The starting design was an antibody Fv, with a heavy chain (HC) and a light chain (LC), modelled against a 4Fe-4S Mo/W bis-MGD-type domain-containing protein from the Terrabacteria group. All structures and binding effects described here were predicted, not measured.

Target sequence: MKKFTCIVCPVSCNLSVEEKDGEITVSGNQCKRGLNFGINEYSHPVRILTTTLKTVNGSIRRVPVISTGEVPKDKLKAIVKELYKVSVPCPIKRGDVIVKNINNTGVDIIATRTIS

Starting design: VH: QVQLQESGPGLVKPSETLSLTCTVSGFSVSDGWWHWVRQAPGKGLEWLGVIIHLDLPFYNTPFTSRLTISVDTSKNQFSLKLSSVTAADTAVYYCARGYGSAMDHWGQGTLVTVSS VL: EIVLTQSPDFQSVTPKEKVTITCRASQSVYGYLHWYQQKPDQSPKLLIKHVSTLMSGIPSRFSGSGSGTDFTLTINSLEAEDAATYYCQQSSTILRTFGQGTKLEIK

Here is the predicted structure of the unmutated complex.
Amino acid sequence: MKKFTCIVCPVSCNLSVEEKDGEITVSGNQCKRGLNFGINEYSHPVRILTTTLKTVNGSIRRVPVISTGEVPKDKLKAIVKELYKVSVPCPIKRGDVIVKNINNTGVDIIATRTIS
Amino acid sequence: QVQLQESGPGLVKPSETLSLTCTVSGFSVSDGWWHWVRQAPGKGLEWLGVIIHLDLPFYNTPFTSRLTISVDTSKNQFSLKLSSVTAADTAVYYCARGYGSAMDHWGQGTLVTVSS
Amino acid sequence: EIVLTQSPDFQSVTPKEKVTITCRASQSVYGYLHWYQQKPDQSPKLLIKHVSTLMSGIPSRFSGSGSGTDFTLTINSLEAEDAATYYCQQSSTILRTFGQGTKLEIK
């Protein structure tokens, strides 16, 4: 069983989510949106990270980036904090590695756009 | 239940463009990383490329000048075009879904023969 | 760019024997190494992801191990249905690569 705080409305329901025989059940929700939120959070224990980072001497002030593989959800906060300390020197090409092996995950962070 | 199904001509003339479509059922093509992999007769698997976020393709190095992968969200499909084909491009072509890691859903494959 | 080299290319095996297939990467792929089984005239099937995580429905006689550059797929007590070609695949970099394959046949 996993517990989440629903963020889809101001009520902020405390959800309990469990899986029995491949079926996911959610309790503690007050609406259908809370049910769907609980199912989605339980079903995705890992995330592909997408964000933007500040550029240096770039034609655009921020470059979008993506992780090359999924990272554990419990490491996301630490990874994002580490990433936001990074400034990306331009020019940078789409697919270039910005950070190798972020937070010892074995996952690289790459640019998704070329910025000149 | 996610299903992927390749479709397209089984015979293509040399120097022409090989064009295939993968129809996705049970899952939105907006949600995932969509790969093409091929296998020449009697040979191993060769990763061709992936498309992410509907419009962010990454291609294996030998194919960067000939390969295009694209998505059609209205039909829930993604496609492969390989230009200037030769007999060396004869293979079974597979579409596959992966979300940042391994490819966990595969189409049945379709044989494409390049012959005059 | 990352080359995966499997060993052996081919092995003829007796049922009930332990089978070991290796995969060596040209640089560290950390824990982003996966194994596929392909039976004749079928699509590849994911067996193991992230080195050692067995996919749902895969028999427990299959296991994976290794780290960094050196990885192993083990079949503890081979069954006739395990005759297939096995591939390793890395996802550490955006440009995915497969090993050349290891074909297992039953004696």
């Amino acid at each position: 069983m996993k517990k989440f705080t629903c963020i889809v409305c101001p009520v902020s329901c405390n959800l309990s989510v469990e899986e029995k025989d491949g079926e996911i059940t959610v309790s503690g929700n007050q609406c259908k949106r809370g049910l769907n939120f609980g199912i989605n959070e339980y079903s995705h224990p890992v995330r592909i990270l997408t964000t933007t980072l500040k550029t240096v001497n770039g034609s655009i002030r921020r470059v979008p980036v993506i992780s090359t593989g999924e990272v554990p959800k419990d490491k996301l906060k630490a990874i994002v904090k580490e990433l936001y300390k990074v400034s990306v020197p331009c020019p940078i090409k789409r697919g270039d590695v910005i950070v190798k092996n972020i937070n010892n995950t074995g996952v690289d962070i790459i640019a998704t756009r070329t910025i000149s | 239940q996610v299903q992927l199904q390749e479709s397209g001509p089984g015979l293509v003339k040399p120097s022409e463009t090989l064009s295939l479509t993968c129809t996705v059922s049970g899952f939105s093509v907006s949600d995932g990383w969509w790969h093409w992999v091929r296998q020449a007769p009697g040979k191993g698997l060769e990763w061709l490329g992936v498309i992410i976020h509907l419009d962010l393709p990454f291609y294996n190095t030998p194919f960067t000048s000939r390969l295009t992968i694209s998505v059609d969200t209205s039909k829930n499909q993604f496609s492969l075009k390989l230009s200037s084909v030769t007999a060396a491009d004869t293979a079974v072509y597979y579409c596959a879904r992966g979300y940042g890691s391994a490819m966990d859903h595969w189409g049945q494959g379709t044989l494409v023969t390049v012959s005059s | 760019e990352i080359v995966l080299t499997q060993s052996p290319d081919f092995q003829s095996v007796t049922p009930k024997e332990k089978v070991t297939i290796t995969c060596r990467a040209s640089q560290s792929v950390y824990g982003y190494l996966h194994w596929y089984q392909q039976k004749p005239d079928q699509s590849p099937k994911l067996l193991i992801k992230h080195v050692s995580t067995l996919m749902s429905g895969i028999p427990s006689r299959f296991s994976g191990s290794g780290s960094g550059t050196d990885f192993t797929l083990t079949i503890n007590s081979l069954e006739a249905e395990d005759a297939a070609t096995y591939y390793c695949q890395q996802s550490s970099t955006i440009l995915r690569t497969f090993g050349q394959g290891t074909k297992l046949e039953i004696k």

Residues are numbered sequentially along each chain. HC W33, L56, F58 and Y99 covered a largely nonpolar target surface formed by I48, I66, I110 and T112, with R94 alongside. HC S101 and LC H50 hydrogen-bonded to target E70. LC Y30 and Y32 lay against the target loop spanning N101 to V107, while LC S92 and R96 hydrogen-bonded to target T68. This design was the first reference, meaning the best so far, on which edits were made and judged.

## Design 1: HC S101R, LC Y30V

HC S101 had bonded to target E70 through both backbone and side chain, and LC Y30 had rested on target N101 and G106. The design scored far below the reference. No reliable pose emerged, so the cost of losing the small hydroxyl side chain could not be separated from that of losing the ring.

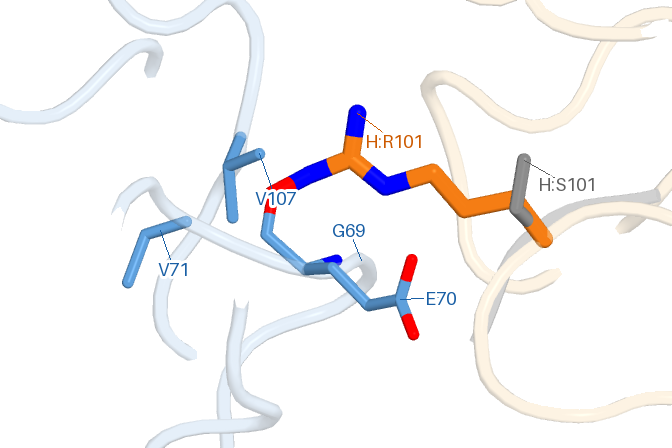
HC S101R near target E70 and V71, with the old side chain gray, the new one orange and target residues blue. In every panel, a dashed line is a polar contact in that particular model; the text goes by what most predictions agree on, which may be fewer bonds.

## Design 2: LC T93V, LC I94N

LC T93 had grazed target T68, and LC I94 had packed against target I110. Together, the edits were predicted to diminish binding sharply. The pose was uncertain, although polar asparagine would plausibly be a poor partner for isoleucine.

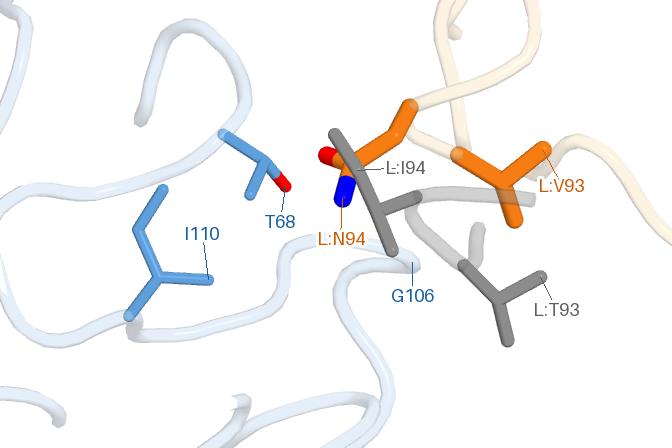
LC I94N and T93V with target T68, G106 and I110.

## Design 3: HC G100P, LC Y32S

HC G100 had lightly touched target I48 and T68 to E70. LC Y32 had hydrogen-bonded to the target backbone at E70 and T105 and covered G106 and V107. The design scored about level with the reference and was not kept. Proline packed against target I48, G69 and E70, serine bonded to the G106 backbone, and HC Y99 left I48. Gains and losses may have cancelled.

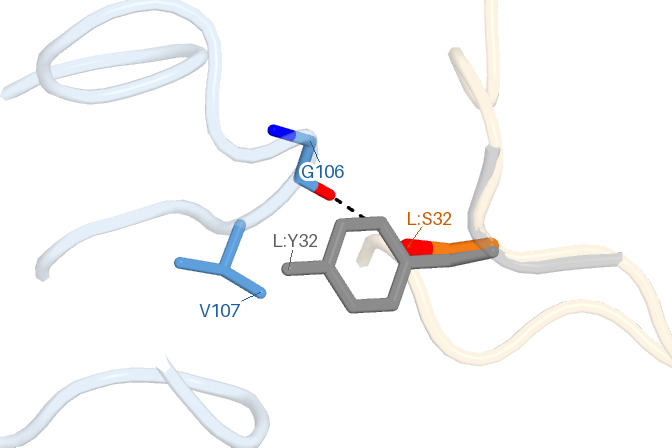
LC Y32S beside target G106 and V107, with the old binder overlaid on the new pose.

## Design 4: HC P57Y, HC G100W

The HC P57 backbone had hydrogen-bonded to target R94, while HC G100 had sat close to target I48 and G69. The modelled interaction became much weaker, with no dependable pose. Tryptophan may have been too large for the space, or the proline may have been shaping its loop.

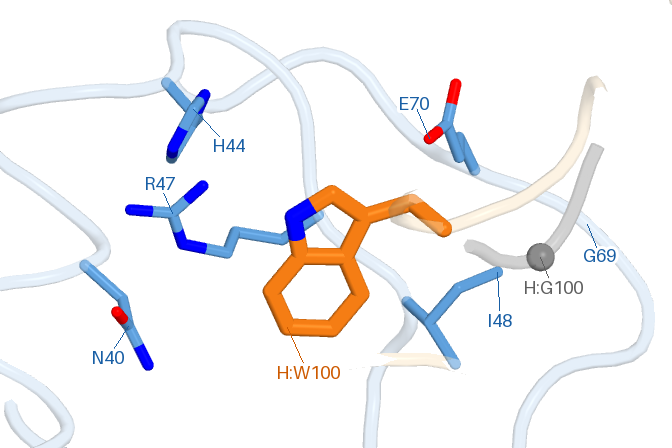
HC G100W among target R47, I48, G69 and E70.

## Design 5: HC G100E, LC I94L

These edits replaced the glycine bordering target E70 and the isoleucine contacting target I110. They were expected to reduce affinity greatly. The binder could not be placed with confidence. Repulsion between the new glutamate and E70 was one possible cause, and leucine's different branching another.

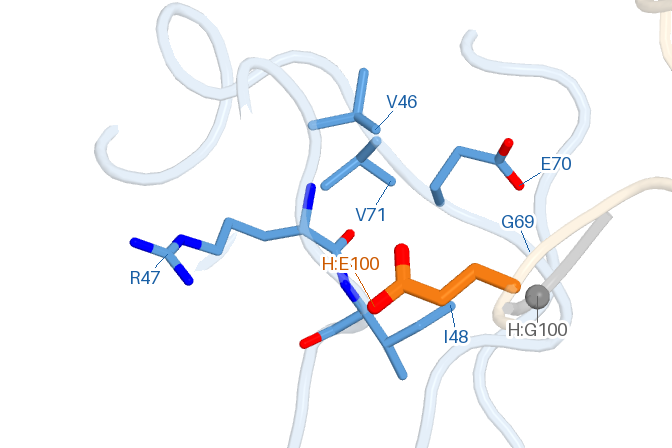
HC G100E, overlaid on the earlier pose, near target I48, G69 and E70.

## Design 6: HC S101I

HC S101, a hydrogen-bond partner of target E70, was changed alone. The design scored far below the reference and had no well-defined pose. Isoleucine adds bulk and lacks a hydroxyl, which suggested, in keeping with design 1, that this position suited a small polar residue.

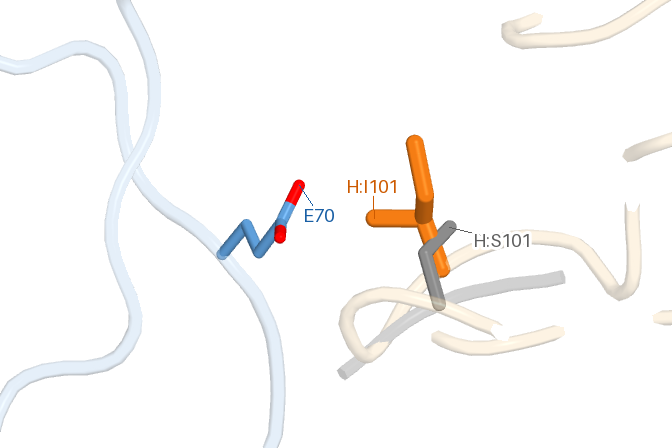
HC S101I beside target E70.

## Design 7: LC S91I

LC S91 had made only marginal contact with target T68. Isoleucine here was predicted to diminish binding. The pose was unresolved, and serine's faint contact did not explain the loss.

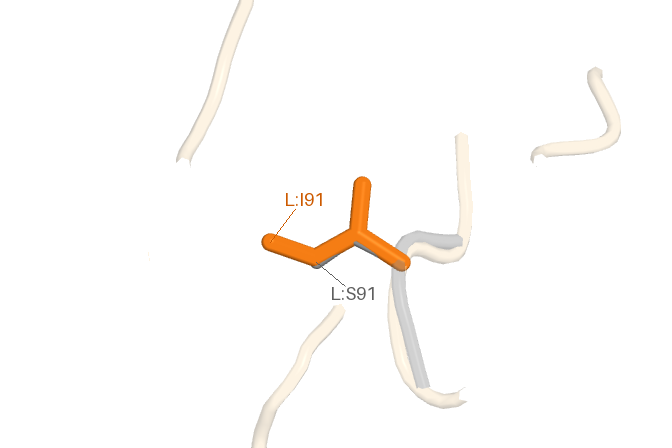
LC S91I, with no target residue close enough to draw.

## Design 8: HC H53L, LC S92Q

HC H53 had brushed target T50 and I66, and LC S92 had hydrogen-bonded to target T68 and the G106 backbone. The design scored above the reference and replaced it. In a shifted pose, leucine packed against target I66 and T112, and glutamine kept the G106 bond. HC G100 and LC Y30 gained hydrogen bonds to target E70 and N101, respectively, while HC P57, LC I94 and LC R96 lost contacts. Better nonpolar packing by leucine was a plausible contributor, but neither edit was tested alone.

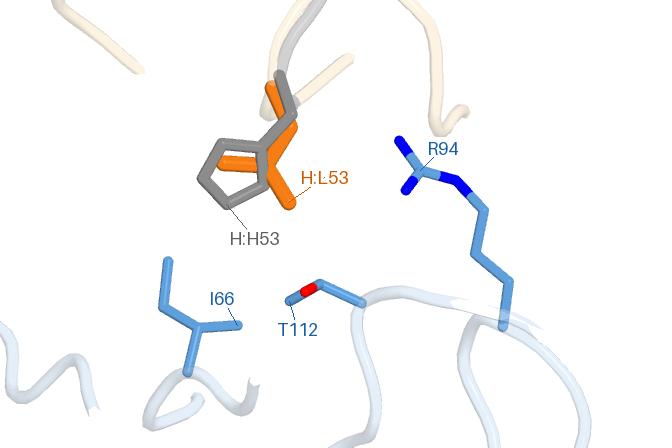
HC H53L with target I66, R94 and T112, the old binder overlaid on the new pose.

## Design 9: HC D55W, HC L56Y

In the new reference, HC D55 formed a salt bridge with target R94, and HC L56 leaned on the same arginine. The modelled interaction weakened greatly with the two aromatics. The pose moved, tryptophan scarcely reached R94, tyrosine settled on target T112, and hydrogen bonds to target E70 were lost. Both the missing charge pair and the added bulk may have mattered.

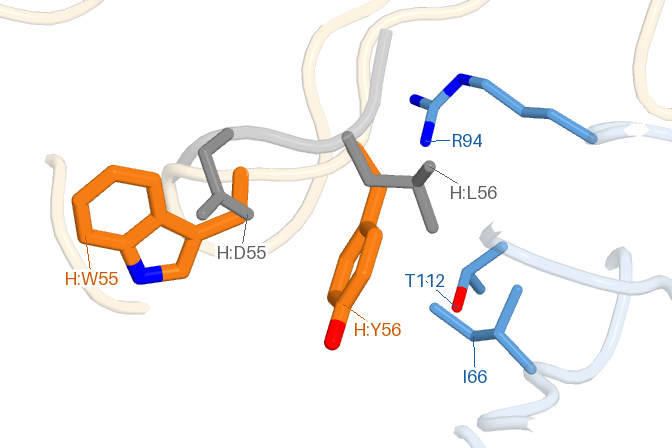
HC D55W and L56Y with target I66, R94 and T112, the old binder overlaid on the new pose.

## Design 10: HC W33S, HC L53K

HC W33 had covered target I48 and T68, and HC L53 had contacted target I66 and T112. A large drop in affinity was predicted, and no credible pose was found. Removing a broad ring while placing a charge beside I66 probably undermined the nonpolar packing.

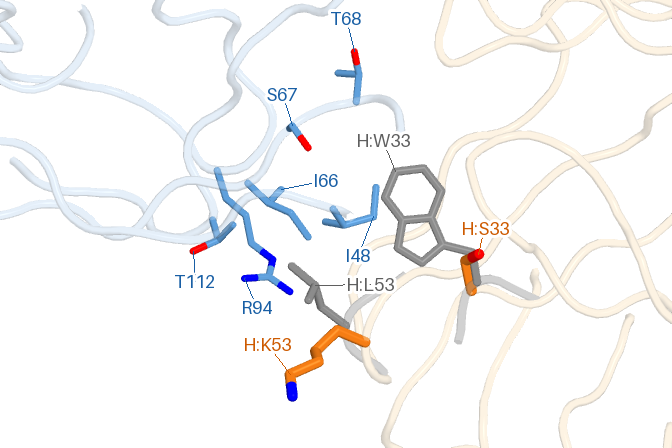
HC W33S and L53K, overlaid on the earlier pose, near target I48, I66, T68 and T112.

## Design 11: LC Y32Q

LC Y32 had bonded to the target backbone at E70 and T105 while lying across G106 and V107. Glutamine was expected to enhance affinity, and this design became the reference. It retained the T105 bond and the packing. HC S101 gained a bond to the target E70 backbone and LC I94 met target T68, although HC G100 and LC Q92 each lost a hydrogen bond. A slimmer, flexible donor may have let neighbouring residues settle better.

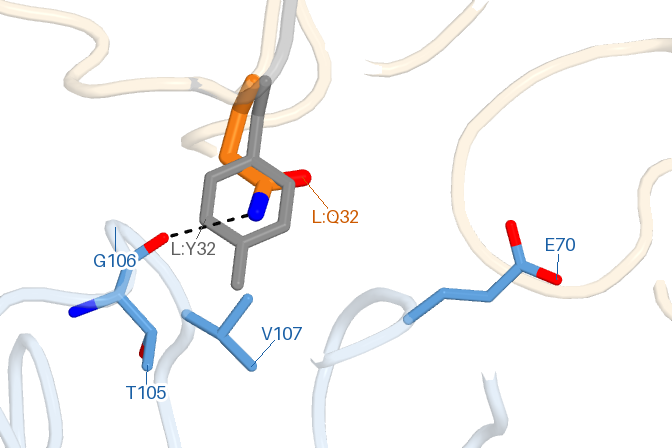
LC Y32Q with target E70 and T105 to V107, the old binder overlaid on the new pose.

## Design 12: LC Q32M

LC Q32 had combined a bond to the target T105 backbone with packing against G106 and V107. With methionine, the design scored below the reference. The packing survived, but that bond disappeared, as did the one from HC S101 to the target E70 backbone. Since the two side chains are similar in size, the amide appeared to matter.

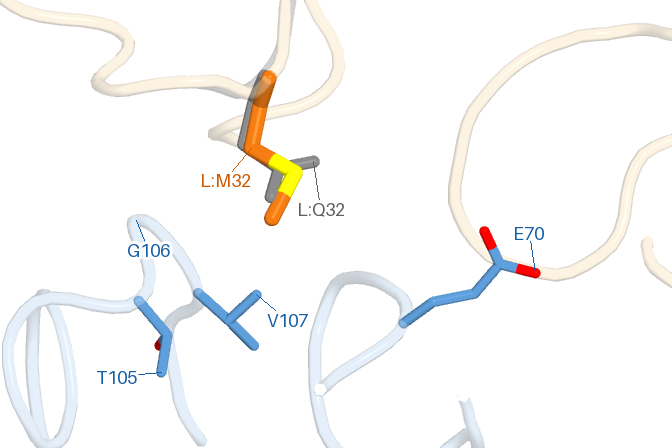
LC Q32M with target E70 and T105 to V107, the old binder overlaid on the new pose.

## Design 13: LC Q32F

The same glutamine, bonded to target T105, was exchanged for phenylalanine. The edit was predicted to diminish binding. The ring contacted only target V107, the pose shifted, and LC K49 lost a salt bridge to target E70. Tyrosine, serine and glutamine had all hydrogen-bonded to the target backbone from here, so the lack of a donor was again a likely cause.

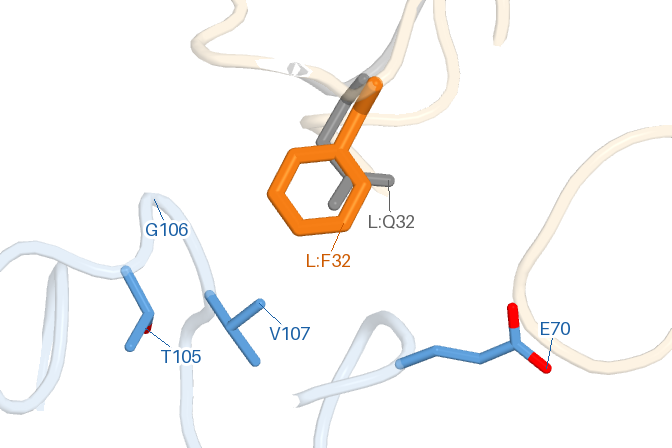
LC Q32F with target E70 and T105 to V107, the old binder overlaid on the new pose.

## Design 14: HC D104F

HC D104 had no consistent contact with the target. Predicted binding was essentially unchanged, and the reference stayed. Phenylalanine made no steady contact either, which probably explained the tolerance. Elsewhere, HC Q1 reached target P10 and the LC K49 salt bridge was lost.

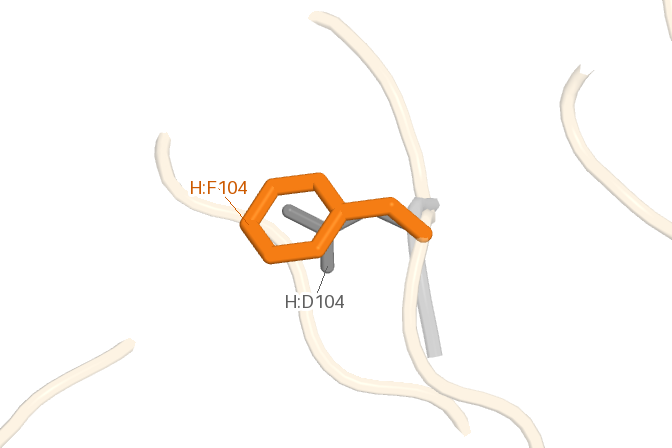
HC D104F, the old binder overlaid on the new pose, with no target residue near enough to show.

## Design 15: LC T93G

LC T93 made no lasting target contact in the reference. Glycine was predicted to boost binding greatly, and the edit was carried forward. Its backbone hydrogen-bonded to target T68 and to the backbone of G106. HC L56 also reached target G95 and LC Y30 reached target N104, while LC Q32 left target V107. Glycine's small size and conformational freedom probably let the loop approach closely enough for its main chain to bond.

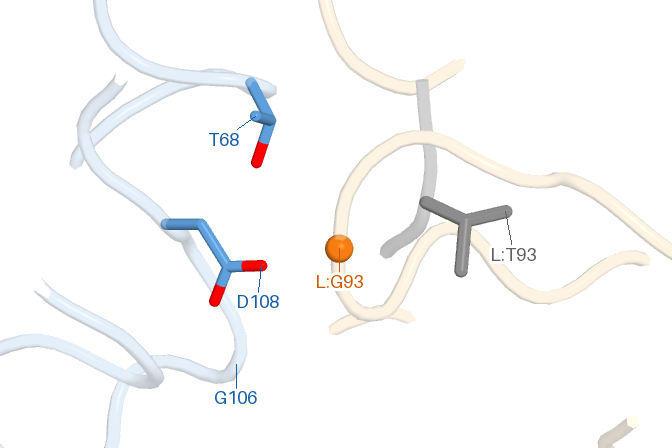
LC T93G with target T68, G106 and D108.

## Design 16: HC D55F, LC Y30L

HC D55 had paired with target R94. LC Y30 had hydrogen-bonded to target N101 and also packed along N104 to G106. The modelled interaction got weaker. In a shifted pose, phenylalanine found no steady partner, and leucine touched only target N101 and G106. The lost salt bridge, the reduced hold on the loop, or both could have been responsible.

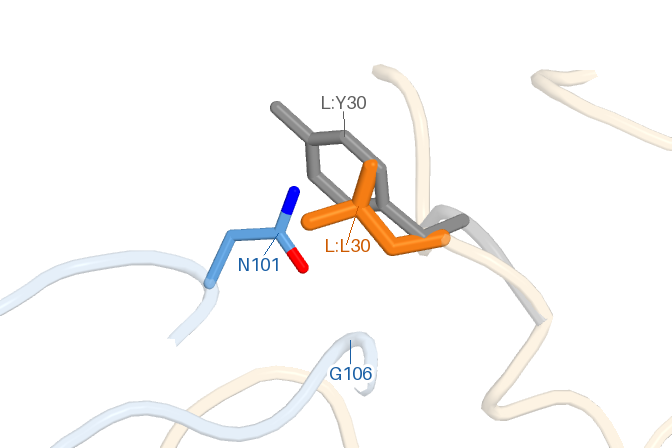
LC Y30L with target N101 and G106, the old binder overlaid on the new pose.

## The final design and the target's preferences

Design 15 was the best overall and scored far above the start. It carried HC H53L with LC Y32Q, S92Q and T93G.

Final design: VH: QVQLQESGPGLVKPSETLSLTCTVSGFSVSDGWWHWVRQAPGKGLEWLGVIILLDLPFYNTPFTSRLTISVDTSKNQFSLKLSSVTAADTAVYYCARGYGSAMDHWGQGTLVTVSS VL: EIVLTQSPDFQSVTPKEKVTITCRASQSVYGQLHWYQQKPDQSPKLLIKHVSTLMSGIPSRFSGSGSGTDFTLTINSLEAEDAATYYCQQSQGILRTFGQGTKLEIK

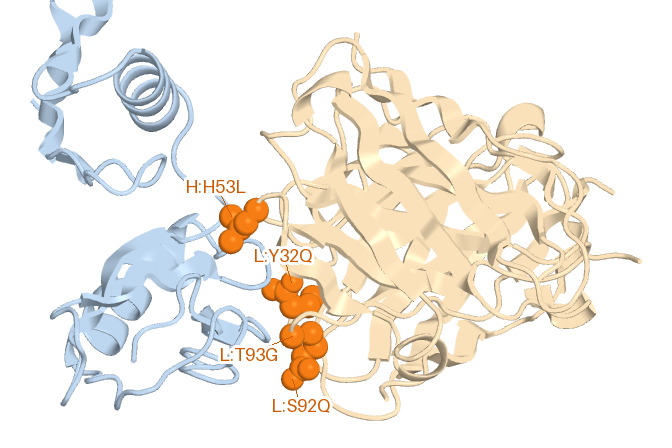
The final complex, with the target pale blue, the binder pale orange and side chains that differ from the start as orange spheres.

On the HC, the predictions favored aromatic or aliphatic side chains at W33, L53, F58 and Y99, over target I48, I66, I110 and T112. They also favored acidic HC D55 and aliphatic HC L56 at target R94, although the evidence for both patches came from contacts and paired edits. Target E70 was best served by small, polar HC S101, accompanied by LC K49 and H50.

Along the target loop from N101 to V107, the predictions favored hydrogen bonding, through tyrosine at LC 30, glutamine at LC 32 and glycine at LC 93, whose backbone bridged target G106 and T68. LC Q92, I94 and R96 supported the same two target residues.

Single edits argued against isoleucine at HC 101 or LC 91 and nonpolar side chains at LC 32. Paired edits argued, less specifically, against a large or acidic residue at HC 100, aromatics at HC 55 and 56, and polar or charged replacements in the nonpolar patch.